The target is a putative copper/potassium-transporting ATPase from Cytophagales, possibly a single domain of it.

Target sequence: MKTHTFEHTNIKCAACEEKIQGAFAQEARIDSFQVDLQHADRPLTVQTGDNMTTEEVSNLIYKAGYEAKPAKKGLFKKLFNK

Starting nanobody, numbered sequentially along the chain: QVKLEESGGGSVQAGGSLRLSCAASGHTFSNKIMGWFRQVPGKEREGVARIYTGGGVTWYADSVRDRFTISQDNAKNTVYLQMNSLKLEDTAIYYCTLGNFVLRPGEEPERVWGQGTQVTVSS

All structures and outcomes here are a model's predictions, plausible but never measured.

The first candidate changes G to K at position 54, in the binder's CDR2. Its predicted grip on the target is tighter than before. The glycine makes no lasting contact, while the lysine grazes target E18 and Q21, so a positive charge near the acidic E18 may be what helps. This becomes the working design.

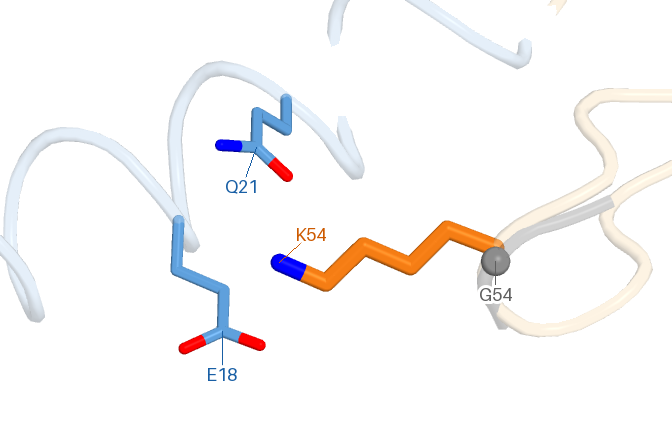
G to K at position 54 beside target E18 and Q21, with the old side chain gray, the new one orange and target residues blue. These views use one predicted model apiece and draw its polar contacts as dashes; a bond that most other predictions lack is treated as absent in the text.

Should the binder carry Y to R at position 52, F to V at position 101 and P to G at position 109, its predicted affinity falls steeply. Y52 in CDR2 hydrogen-bonds to target Q21. In CDR3, F101 lies against target Q21, F24, A25 and F33, among others, and P109 meets target M1 and Q47. The model cannot reliably place the altered binder, and no single change can be blamed. All are dropped.

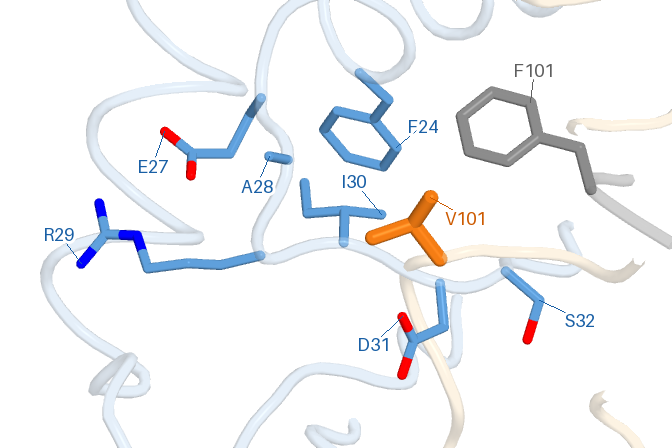
F to V at position 101, overlaid on the earlier pose, near target F24, I30, D31 and S32.

The next candidate has R to N at position 50, in CDR2. In predicted binding, it is a long step backward. R50 hydrogen-bonds to the target backbone at F24, A25, E27 and I30, where a helix runs into a loop. Asparagine bonds to target G22 and Q26 instead, the pose shifts, and binder Y52 loses target Q21. Arginine's reach and multiple hydrogen-bond donors probably hold the binder in register, so R50 stays.

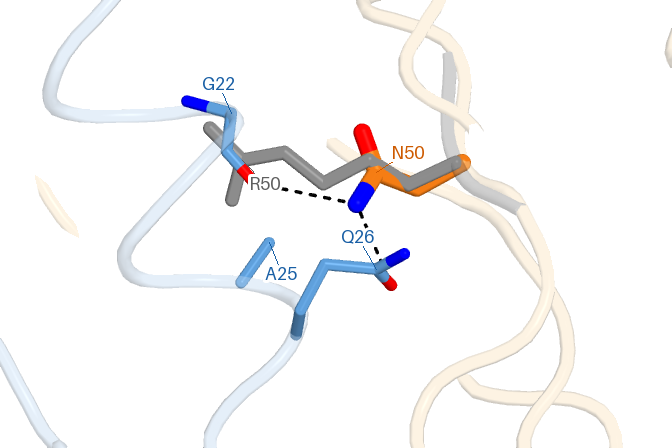
R to N at position 50, with the old binder overlaid on the new pose, near target G22, A25 and Q26.

The modelled effect of G to L at position 55 is favorable. Where the CDR2 glycine has no stable contact, leucine rests against E18 and Q21 on the target helix. It likely covers the nonpolar stems of these polar side chains, outweighing the loss of binder L103's contact with target Q34. L55 joins K54 in the working design.

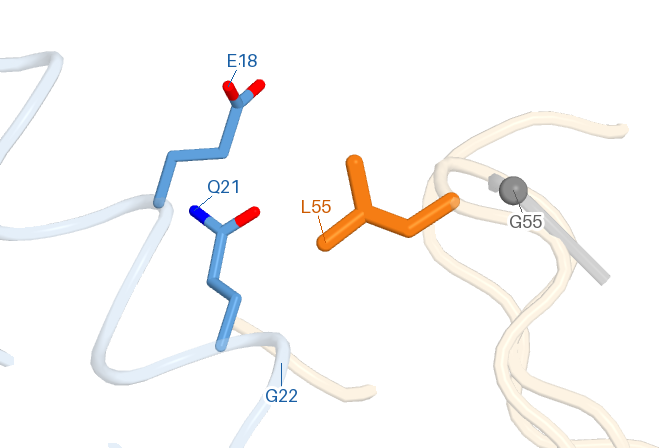
G to L at position 55, beside target E18, Q21 and G22.

With R to K at position 111, in CDR3, the predicted grip is about as tight as before. Arginine forms a salt bridge with target D31, whereas lysine keeps the charge but finds no regular partner. The bridge seems to contribute little. The working design retains R111.

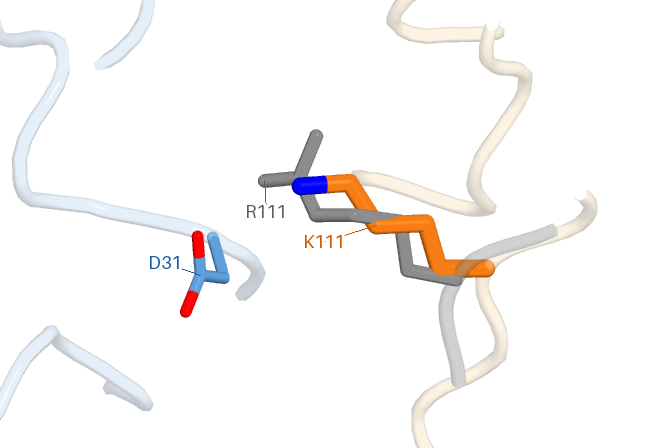
R to K at position 111, beside target D31.

If CDR2 takes R to Y at position 50, L to V at position 55 and T to V at position 58, expected affinity drops sharply. No dependable pose emerges. Tyrosine cannot reproduce arginine's network of bonds to the target backbone, which would fit the asparagine result. However, L55's helix contact and T58's light touch on target Q26 are altered too, so the cause is not isolated. The candidate is set aside.

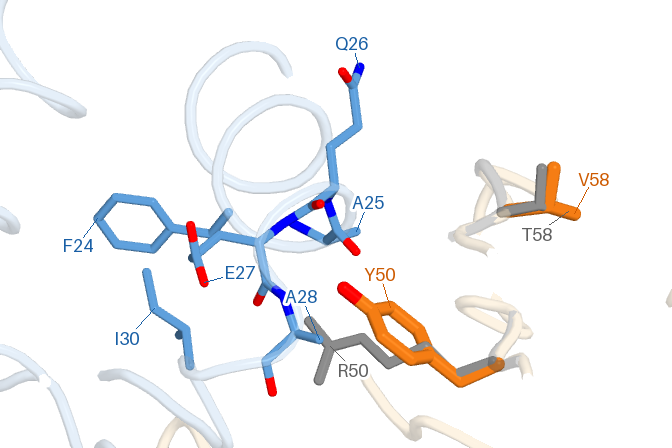
R to Y at position 50 and T to V at position 58, overlaid on the earlier pose, near target F24 through A28 and I30.

Another candidate combines Y to T at position 52, N to I at position 100 and R to W at position 111. For predicted binding, this is a major setback, and the binder's placement is again uncertain. Threonine may be too short to replace tyrosine against target Q21 and A25. Bulkier nonpolar residues may also be unwelcome near target D31, which N100 brushes and R111 bridges. None of the changes is kept.

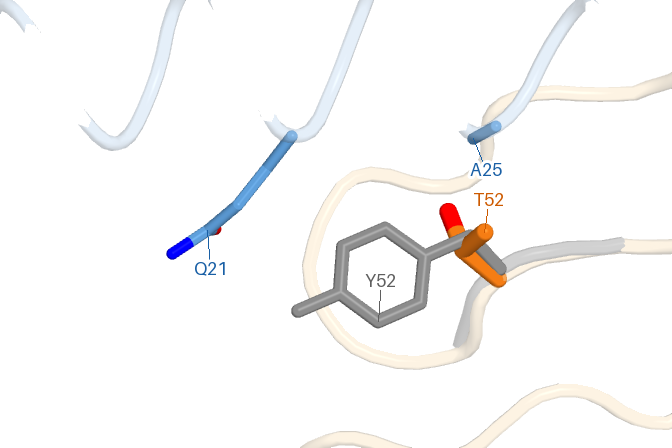
Y to T at position 52, overlaid on the earlier pose, near target Q21 and A25.

The computed effect of W to V at position 59, F to W at position 101 and P to H at position 105 is strongly detrimental. V59 still reaches target A28 and adds Q26, H105 skims target Q34 as proline does, and W101 retains most of phenylalanine's neighbors. Yet binder R50 loses its bond to target F24, and L55 leaves target Q21. The larger ring may unsettle the fit, though it is not tested alone. The working design stands.

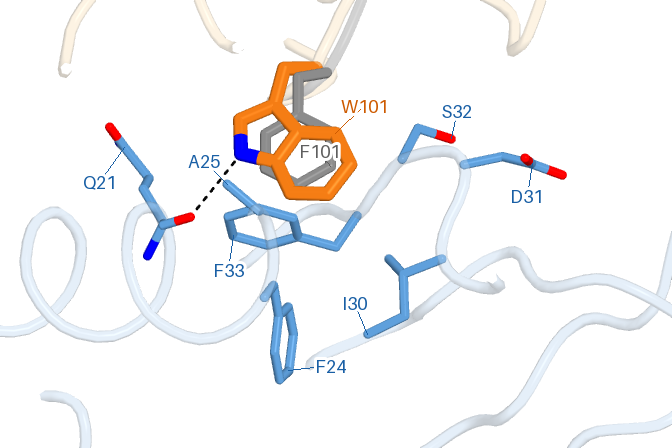
F to W at position 101, among target Q21, F24, A25 and I30 through F33.

A candidate with K to P at position 54, L to G at position 55 and V to I at position 102 has a far looser predicted grip. K54, which hydrogen-bonds to target Q21 in the working design, and L55 give way to residues with no persistent contact. Binder Y52 also loses target Q21 and A25. Since I102 meets target Q21 and F33 just as valine does, the weakened CDR2 is the likelier cause. The changes are discarded.

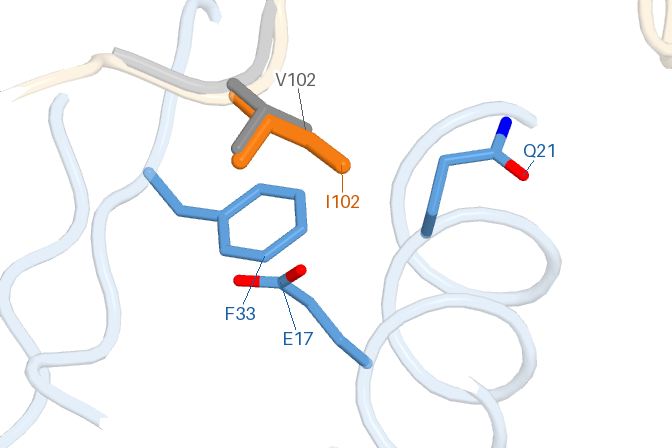
V to I at position 102, near target E17, Q21 and F33.

Given R to S at position 111, the binder's predicted affinity holds roughly steady. Serine gives up both the positive charge and the salt bridge with target D31. Together with the lysine result, this suggests that the ion pair is dispensable, perhaps because water solvates these charges about as well. With nothing gained, R111 remains.

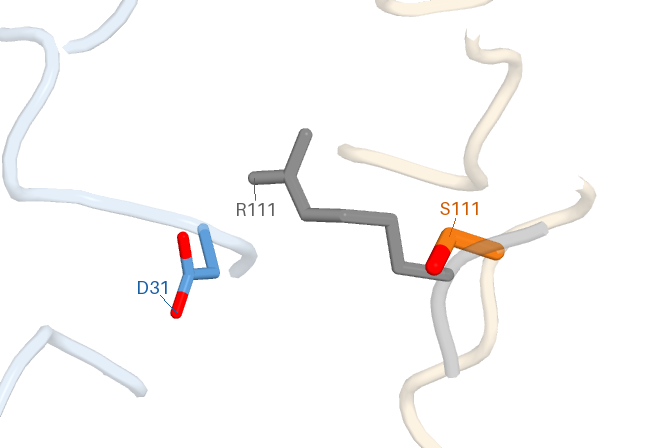
R to S at position 111, beside target D31.

In terms of predicted binding, L to M at position 103 is a step backward. Both CDR3 residues touch target S32 and pair with the target strand through a backbone hydrogen bond to F33. Methionine leans on target Q34, but the bonds from binder positions 103 and 104 to that residue disappear, and F101 loses target I30 and S32. Branched, less flexible leucine may seat the loop better, and it is retained.

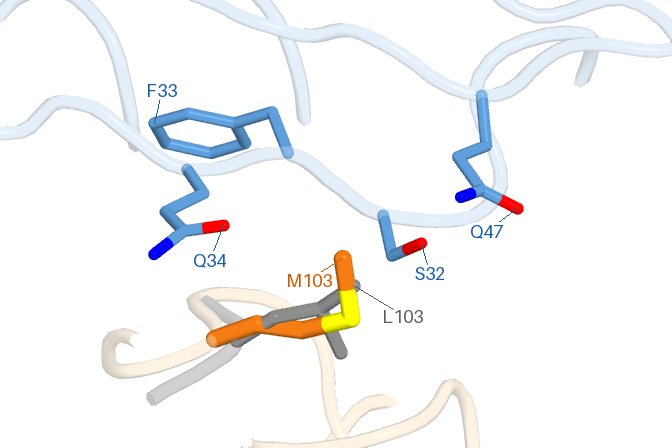
L to M at position 103, beside target S32, F33, Q34 and Q47.

The predicted effect of R to T at position 104 is about neutral. This CDR3 residue hydrogen-bonds to target Q34 through its backbone, and threonine preserves the bond. That probably explains why so different a side chain is tolerated. The working design keeps R104.

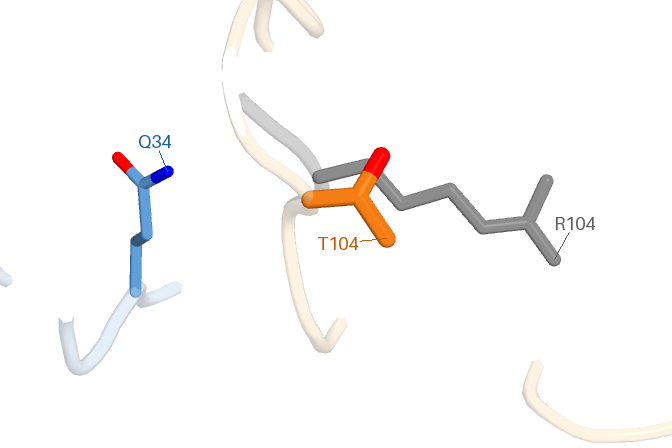
R to T at position 104, beside target Q34.

With F to M at position 101, the modelled grip is much looser. Methionine keeps the backbone bond to target F33 and contact with F24, A25 and F33, but loses target Q21, I30, D31 and S32. Binder L55 also slips off target Q21. A broad, rigid ring appears to fill this space between helix and strand in a way a flexible chain cannot. F101 stays.

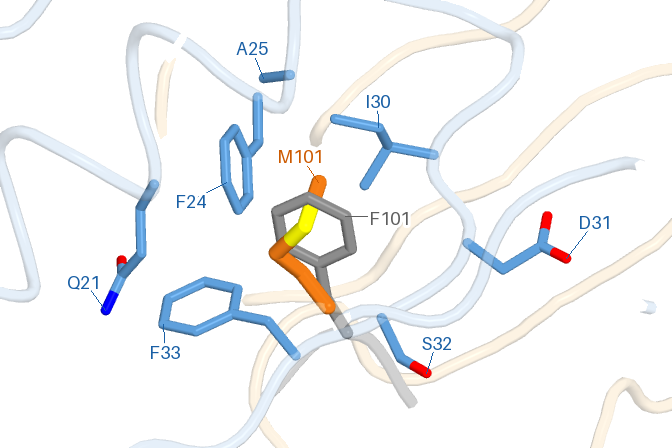
F to M at position 101, among target Q21, F24, A25 and I30 through F33.

Should the binder take V to M at position 57, T to I at position 58 and L to W at position 103, its computed affinity falls heavily. M57 adds target G22 to valine's A25 and Q26, and W103 spreads onto target F33, Q34 and T45. Meanwhile I58 loses a faint contact with target Q26, and binder L55 parts from target Q21. The contacts do not clearly explain so large a drop, but extra contact evidently need not help. The candidate is dropped.

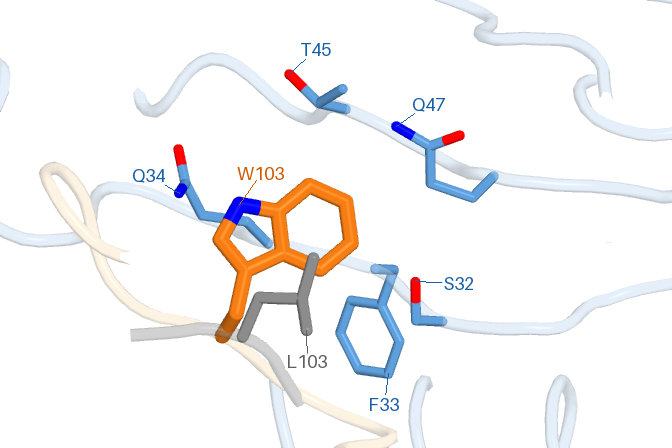
L to W at position 103, near target S32, F33, Q34, T45 and Q47.

The next candidate carries K to D at position 32 in CDR1, with G to S at position 99 and P to R at position 105 in CDR3. In predicted binding, it is an improvement. Binder positions 32 and 99 have no regular target contact before or after, and R105 only grazes target Q34, as proline does. Binder L103 regains side-chain contact with target Q34, while R50 and F101 shed some contacts. The gain has no clear explanation here, and no one change can be credited. All three enter the working design.

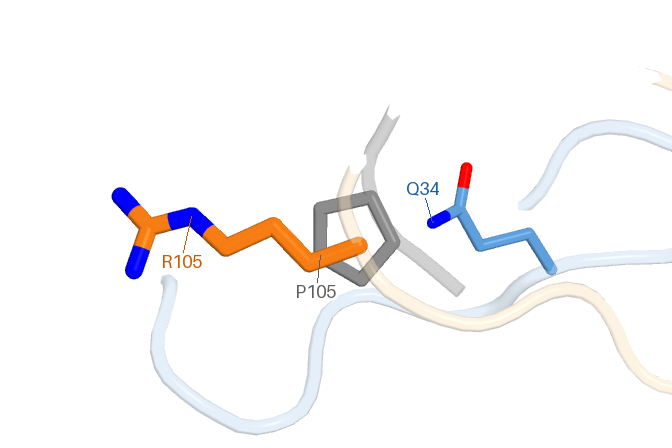
P to R at position 105, beside target Q34.

The expected effect of F to I at position 29, in CDR1, is essentially neutral. Neither side chain engages the target, which may be why the swap matters little, even though binder R50 recovers its bond to target F24 and F101 its contact with target S32. The change is not adopted.

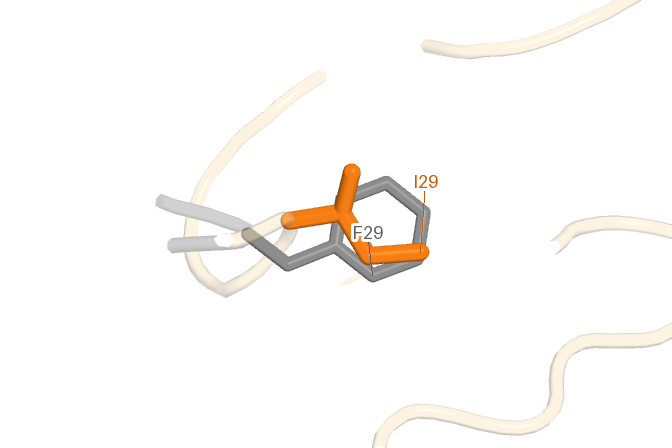
F to I at position 29, with no target residue near enough to be drawn.

With I to L at position 33, also in CDR1, the predicted grip is looser. Isoleucine has no lasting target contact, while leucine just reaches target I30 and D31. Binder R50 and F101 recover the same contacts as in the previous candidate, so the contacts do not account for the decline. Isoleucine may better support the binder's own structure, and it is kept.

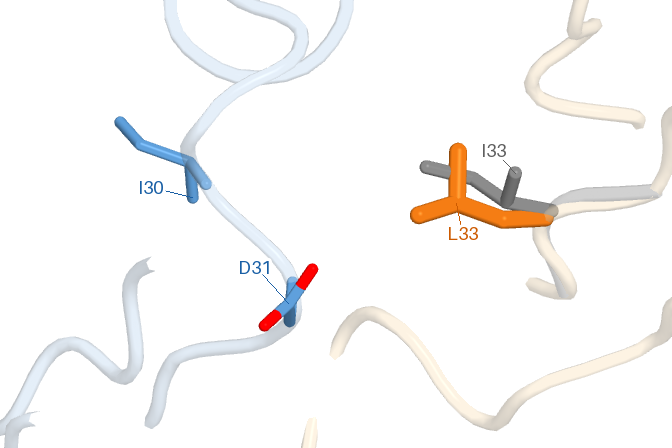
I to L at position 33, near target I30 and D31.

The best design overall carries D32, K54, L55, S99 and R105. It is predicted to bind far better than the starting nanobody, and the model is confident in its interface.

Final sequence: QVKLEESGGGSVQAGGSLRLSCAASGHTFSNDIMGWFRQVPGKEREGVARIYTKLGVTWYADSVRDRFTISQDNAKNTVYLQMNSLKLEDTAIYYCTLSNFVLRRGEEPERVWGQGTQVTVSS

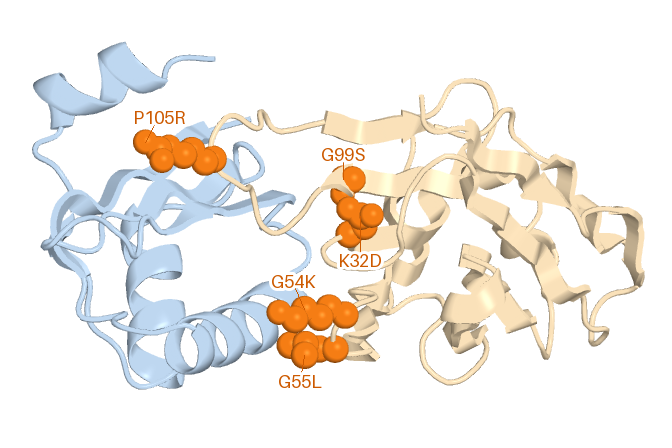
The final complex, with the target pale blue, the binder pale orange and side chains that differ from the start as orange spheres.

Against this target, the predictions favor arginine at binder position 50, bonding to the backbone at the end of the helix, and phenylalanine at 101, filling the space by target F24 and F33. The backbones of binder residues 101 and 103 pair with the target strand at F33, and leucine is preferred to methionine at 103. Along the helix, the predictions reward a long, positive side chain at 54, which in the final design bridges to target E18 and bonds to Q21, and a nonpolar leucine at 55. Binder Y52 also engages target Q21, though it is only ever changed alongside other residues.

Binder positions 29, 104 and 111 tolerate the single changes tried, and the salt bridge to target D31 appears optional. The predictions argue against shortening binder R50, replacing the ring of F101, swapping I33 for leucine, or assuming that larger side chains and more contact make a better fit.